# Mutating a nanobody against an archease domain

A tryptophan near the start of the target's chain marks this binding site, a surface of strands, loops and helices on an archaeal archease domain-containing protein. All structures and outcomes here are computed, and none has been checked by experiment.

Target: MSAWTRPTTADIGLRVFSSSLDNLFCETTTGMQNLLMTKDSKVNINSIIRHSSQWNVSLRKNGTSDYEILLVKWLEEVLYRNEVHEEFLCELQIMIFDDDEYLNCNAQVDWVDSKLVEKGVEIKAVTSHELIIEQLKENQELGSKWEEVPSFVGPGWYCDIVFDI

Starting nanobody: QVQLVESGGGLVQPGGSLRLSCVASGFTPSLAFMNWFRQAPGKEREFVAGVITLVAFTYYADSVKGRFTVSRDDAKNTVYLQMNSLKPEDTGVYYCKRTEIKSGDPLWGQGTQVTVSS

Co-folded model of the target and the binder:
Amino acid sequence: MSAWTRPTTADIGLRVFSSSLDNLFCETTTGMQNLLMTKDSKVNINSIIRHSSQWNVSLRKNGTSDYEILLVKWLEEVLYRNEVHEEFLCELQIMIFDDDEYLNCNAQVDWVDSKLVEKGVEIKAVTSHELIIEQLKENQELGSKWEEVPSFVGPGWYCDIVFDI
Amino acid sequence: QVQLVESGGGLVQPGGSLRLSCVASGFTPSLAFMNWFRQAPGKEREFVAGVITLVAFTYYADSVKGRFTVSRDDAKNTVYLQMNSLKPEDTGVYYCKRTEIKSGDPLWGQGTQVTVSS
């Protein structure tokens, strides 16, 4: 997993780094799900019956691609499916693609019955403040002011995000 | 009275293994970062590995990823650092740090010495 916690007050912040935007979304999603479940559930989840689905969120373009808004819509969909449909995402692959009208996040998802997953915390919201998604150019360095978060050198993508708990 | 006490350090040959423990006492069970740091002689303290209590989130410095594993026993308020494939550059004093998530209040342990002798 290519995600690290970063200091915040009263909430949990992550910094995620990946070589592609698609994988950045995947690793951020996996980080969110790992914040939800207990360690015992993470060990036991492999023995629960899995289901496969395709989940999609879309964002109407207004000139430029807004990956931050798309990520929030996607993560809110994941939380909604867990809360309302009792579908707890455990694995995924994501394709982000752009057409003339929409920015799309399409996911192949494995999920399990949420009632069989013990949760350690509740995520109340995915917040858009302090949310950053940026591409790093070759040899561009992203330093860290946090001891527990490494520096990164591009090329690649990073995400800073805060979950309200 | 709250405190963190590290143990399990010692002298080990390159390629060997050690398991460190950090026992937290005086805390009620709560969400916290439990992080391991180390400090080699003449160097600044650096992050090694960490966990968030009560949930399934762990994270590692690149230099130890694949060799070190953090784990915990929440009933004993104890965090472990399993260190495998040890190298001389892993030598240092290993500290446990607990940061309460709600308050942001940090606490450090006293440290335990790890020496990897080639």

Numbering runs sequentially along each chain, without an antibody scheme. Every mutation is in the nanobody, and each round is compared with the incumbent, the best design so far.

## Round 1: isoleucine in place of Leu54, methionine in place of Ile101

Q: Leu54 (CDR2) grazes target Thr38 and Gly120. Ile101 (CDR3) rests on target Ile12, its backbone bonding to Ala10. Is predicted binding preserved?

A: No, it falls sharply, and no reliable complex emerges. Both swaps stay hydrophobic, so shape may matter at either position.

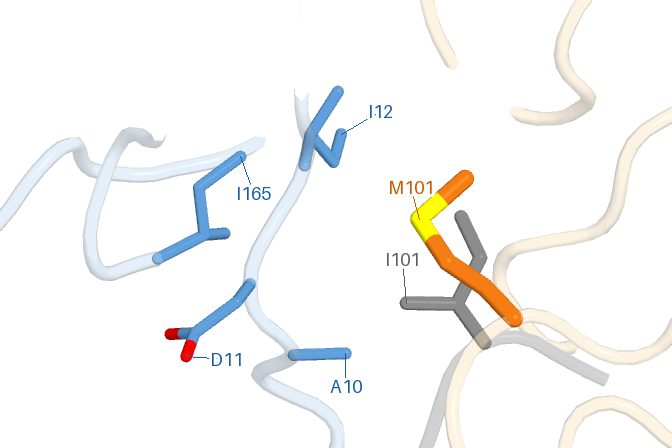
Methionine in place of Ile101 near target Ala10 and Ile12, with the old side chain gray, the new orange and target residues blue. Throughout, dashed lines are the polar contacts of just the one model drawn; a bond that most other predictions lack is treated as absent in the text.

## Round 2: serine in place of Pro29, arginine in place of Phe33

Q: In CDR1, Pro29 has no lasting target contact, while Phe33 leans on target Thr5. Might this pair weaken predicted binding?

A: It is about equivalent, so the incumbent stays. Arg33 still meets Thr5 and hydrogen-bonds to the target's Arg6 backbone, but nanobody Tyr59 loses its bond to Thr5. Gains and losses may cancel.

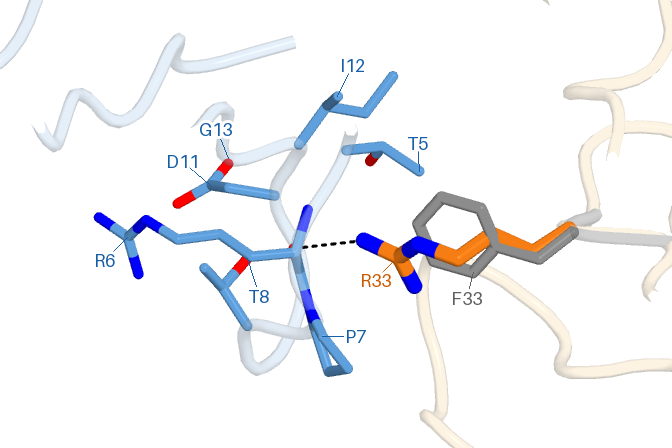
Arginine in place of Phe33 near target Thr5 and Arg6.

## Round 3: threonine in place of Val55

Q: Val55 (CDR2) touches target Leu35, Gly120 and Val121. Does the variant lose predicted affinity?

A: No, it gains and becomes the incumbent. Thr55 keeps Leu35 and Val121, and neighboring Ala56 now presses against target Asn34. Threonine retains valine's branched shape, and its hydroxyl may suit a partly exposed spot.

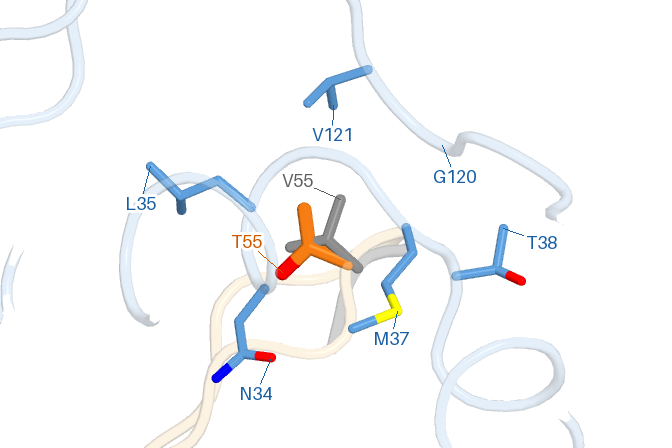
Threonine in place of Val55 near target Leu35, Gly120 and Val121.

## Round 4: proline in place of Leu31, glutamate in place of Tyr59

Q: Leu31 (CDR1) brushes target Ile12, Val121 and Ile165. Tyr59 (CDR2) lies against target Trp4 and Thr5. Which way would predicted binding move?

A: It stays roughly flat, and neither mutation is kept. Pro31 touches Val121, and Glu59 hydrogen-bonds to Trp4 and Thr5, perhaps compensating for the lost ring.

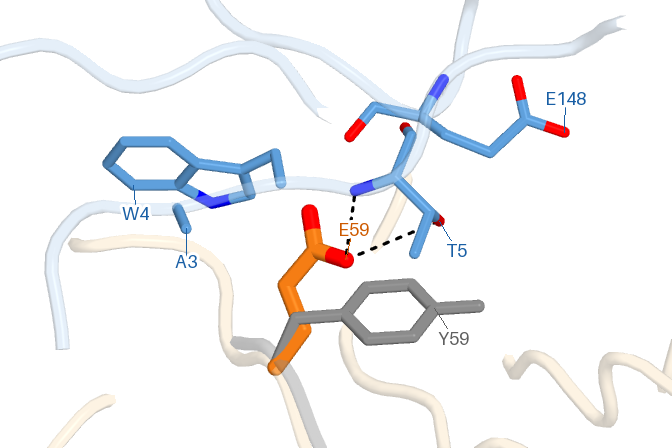
Glutamate in place of Tyr59 near target Trp4 and Thr5.

## Round 5: tryptophan in place of Phe33, phenylalanine in place of Asn35

Q: Phe33 meets target Thr5, and Asn35 (CDR1) just reaches target Glu148. Is modelled binding preserved?

A: No, it is greatly reduced, with no dependable placement on the target. Enlarging both neighbors may overcrowd this face.

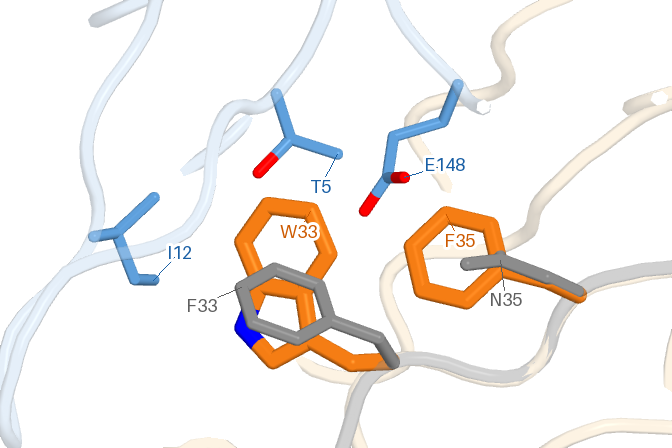
Tryptophan in place of Phe33 and phenylalanine in place of Asn35, overlaid on the incumbent's pose near target Thr5 and Glu148.

## Round 6: threonine in place of Pro106

Q: Pro106 (CDR3) makes no persistent target contact. Would this give a weaker predicted binder?

A: Yes, a weaker one. Thr106 also stays clear of the target, so contacts offer no explanation. Proline's rigidity may help shape CDR3.

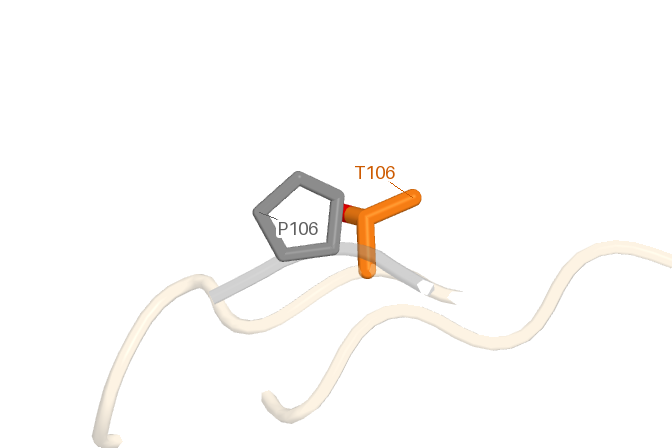
Threonine in place of Pro106, with no target residue close enough to draw.

## Round 7: phenylalanine in place of Tyr59

Q: Tyr59 lies against target Trp4 and Thr5. Does removing its hydroxyl cost predicted affinity?

A: Yes, heavily, and the docking becomes uncertain. The incumbent's contacts do not explain this, though a large side chain here may need a polar tip.

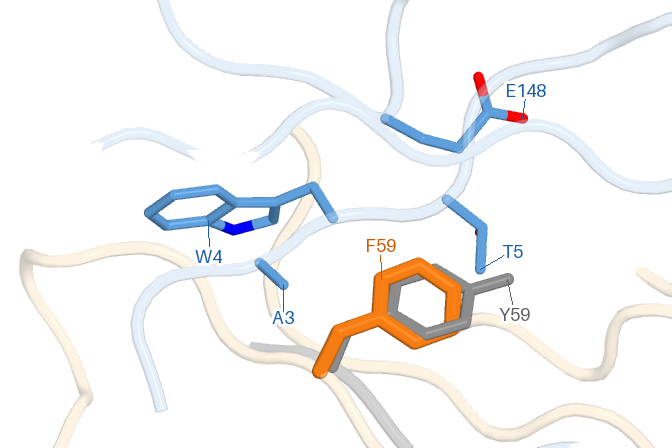
Phenylalanine in place of Tyr59 near target Trp4 and Thr5.

## Round 8: glutamate in place of both Leu31 and Ala56

Q: Leu31 skims target Ile12, Val121 and Ile165. Ala56 (CDR2) nestles against target Asn34, Met37 and Lys42, bonding backbone to backbone with Asn34 and Met37. Where would predicted binding go?

A: Far downward, with no credible complex. Charge may be unwelcome beside the hydrophobic patch, or Glu56 may be too long for alanine's niche.

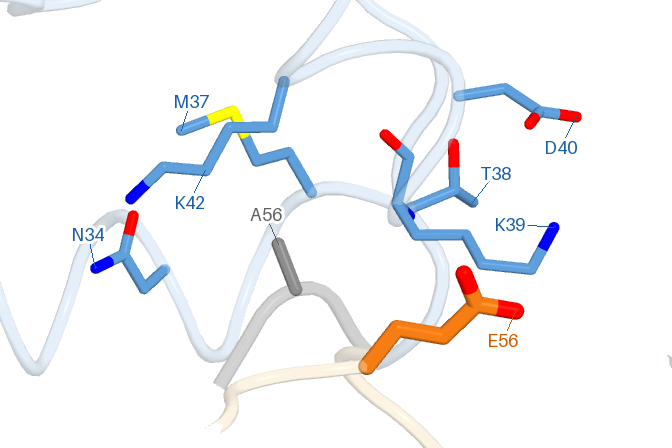
Glutamate in place of Ala56, overlaid on the incumbent's pose near target Asn34, Met37 and Lys42.

## Round 9: tryptophan in place of Asn35

Q: Asn35 only grazes target Glu148. Is predicted binding preserved?

A: No, it drops steeply, leaving no trustworthy pose. Bulk here is damaging by itself, probably for lack of room, and could account for round 5.

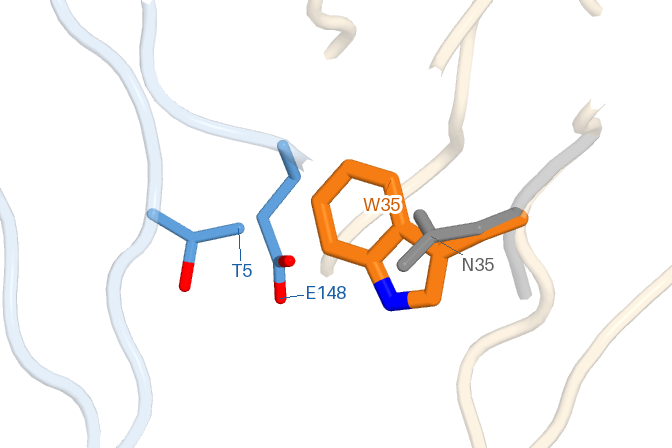
Tryptophan in place of Asn35, overlaid on the incumbent's pose near target Thr5 and Glu148.

## Round 10: asparagine in place of Leu54, tyrosine in place of Ala56

Q: Leu54 brushes target Met37, Thr38 and Gly120, while Ala56 fits against target Asn34, Met37 and Lys42. Might this pair weaken predicted binding?

A: Yes, greatly, and no convincing arrangement remains. A ring at 56 could pry apart the backbone bonds, although Asn54 may share the blame.

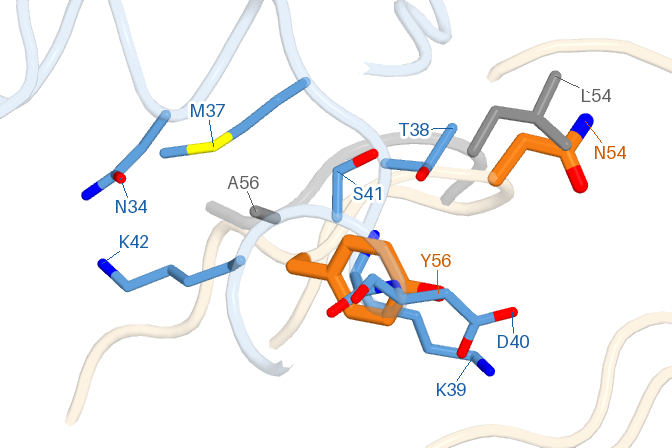
Tyrosine in place of Ala56 and asparagine in place of Leu54, overlaid on the incumbent's pose near target Asn34, Met37 and Thr38.

## Round 11: threonine in place of Asn35, leucine in place of Ile101

Q: Asn35 skims target Glu148, and Ile101 rests on target Ile12. Does the variant lose predicted affinity?

A: Yes, it does. Both contacts persist, and nanobody Lys97 even gains a salt bridge to Glu148, so the contacts leave the loss unexplained.

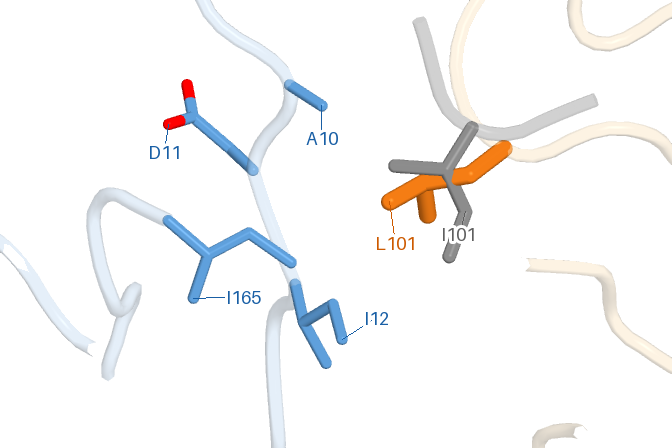
Leucine in place of Ile101 near target Ala10 and Ile12.

## Round 12: isoleucine in place of Phe33, alanine in place of Tyr59

Q: Both rings touch target Thr5, and Tyr59 also meets target Trp4. Which way would predicted binding move?

A: Strongly upward, making this the incumbent. Ile33 keeps Thr5, Ala59 lightly touches target Ala3 and Trp4, and nanobody Lys97 pairs with target Glu148. Smaller side chains may let the strand settle more comfortably, though this round cannot divide the credit.

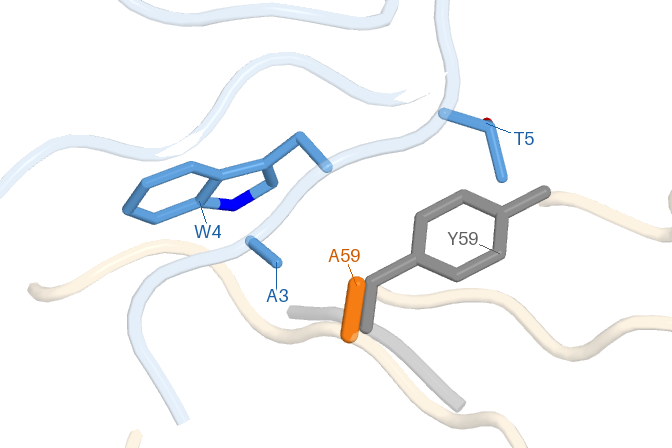
Alanine in place of Tyr59 near target Ala3, Trp4 and Thr5.

## Round 13: methionine in place of Leu31, leucine in place of Ile101

Q: Leu31 touches target Val121. Ile101 contacts target Ala10 and Ile12, with a backbone bond to Ala10. Is predicted binding preserved?

A: No, it is much reduced. Met31 adds target Ile12 and Ile165, and Leu101 also reaches Ile165, but the Ala10 bond disappears. Isoleucine's branching near the backbone may help position that bond.

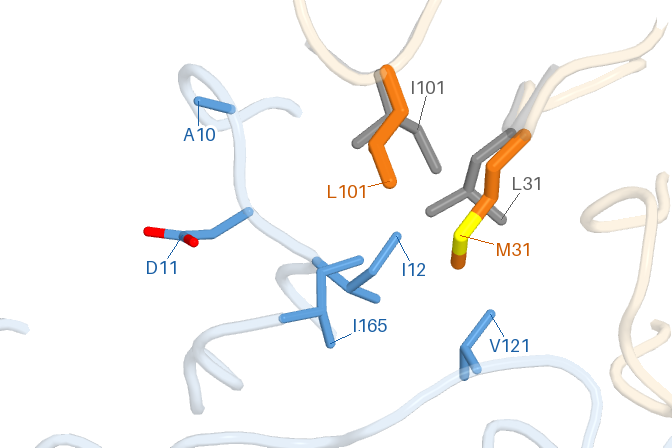
Leucine in place of Ile101 and methionine in place of Leu31 near target Ala10, Ile12, Val121 and Ile165.

## Round 14: isoleucine in place of Phe57, valine in place of Ile101

Q: Phe57 (CDR2) sits among target Ala3, Thr5, Leu14, Gly31, Asn34 and Leu35, its backbone bonding to Asn34. Ile101 holds target Ala10 and Ile12. Would this give a weaker predicted binder?

A: Yes, far weaker, with no settled pose. Isoleucine probably underfills the ring's pocket between strand and helix, but Val101 may also contribute.

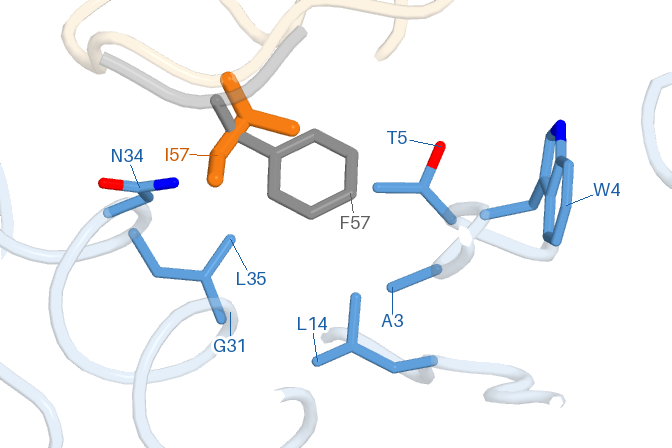
Isoleucine in place of Phe57 near target Thr5, Leu14, Gly31 and Leu35.

## Round 15: serine in place of Pro29, aspartate in place of Thr58

Q: Pro29 lacks a stable target contact, and Thr58 (CDR2) grazes target Met1. Does the variant lose predicted affinity?

A: No, it gains and takes over as incumbent. The new residues add no contacts, but nanobody Ala59 settles against target Trp4, and Lys102 bonds backbone to backbone with target Ala10. The benefit may come indirectly, through loop shape.

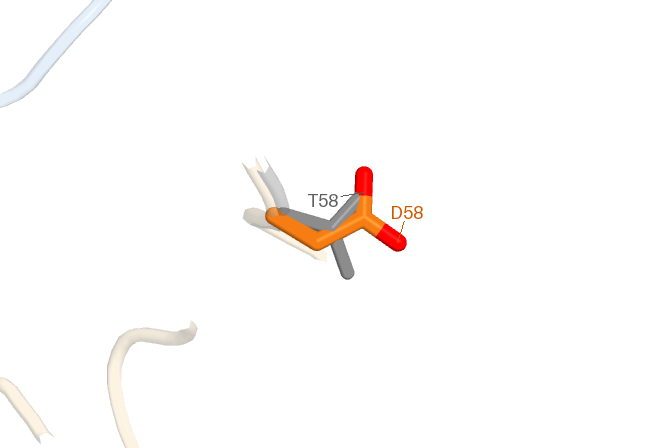
Aspartate in place of Thr58, with no target residue close enough to draw.

## Round 16: tyrosine in place of Ala59

Q: Ala59 rests against target Trp4. If tyrosine returns, where would predicted binding go?

A: Downward, so alanine stays. Tyr59 touches Trp4 and hydrogen-bonds to target Thr5, but framework Phe37, Phe47 and Lys65 lose contacts with target Glu148, Trp4 and Met1, respectively. The ring may hold the framework away.

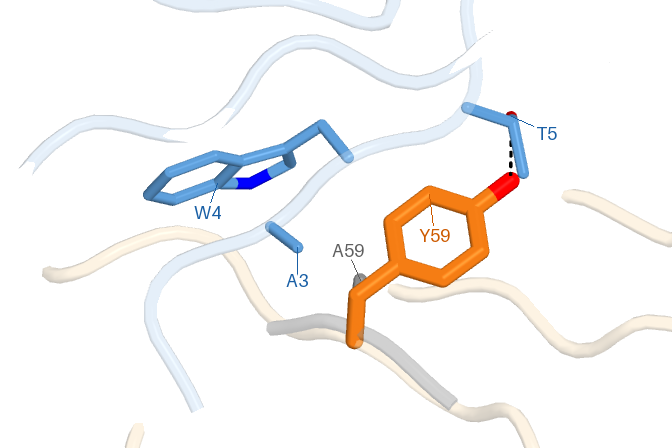
Tyrosine in place of Ala59 near target Trp4 and Thr5.

## What the predictions favor

The best design comes from round 15 and carries Ser29, Ile33, Thr55, Asp58 and Ala59. Its modelled interface is confident and far better than the starting one.

Final nanobody: QVQLVESGGGLVQPGGSLRLSCVASGFTSSLAIMNWFRQAPGKEREFVAGVITLTAFDAYADSVKGRFTVSRDDAKNTVYLQMNSLKPEDTGVYYCKRTEIKSGDPLWGQGTQVTVSS

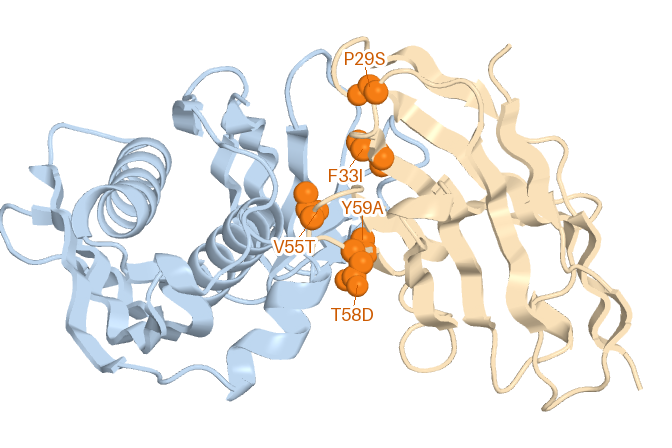
The final complex, with the target pale blue, the nanobody pale orange and side chains that differ from the start as orange spheres.

The predictions favor an interface centered on CDR2: aromatic Phe57 in the pocket around target Leu14 and Leu35, small Ala56 for backbone bonds to target Asn34 and Met37, and threonine at 55. Along the target's Trp4 and Thr5, they favor alanine at 59, with isoleucine suitable at 33.

In CDR3, Ile101 covers target Ile12 and bonds to Ala10, although its replacements were never tried alone. Nanobody Arg45 and Lys97 supply positive charges for target Glu147 and Glu148, beside framework Phe37 and Phe47.

The predictions discourage bulk at nanobody position 35, phenylalanine at 59 and threonine at 106. Less certainly, they discourage enlarging Ala56 or replacing Leu54. Extra contacts alone do not guarantee better predicted binding.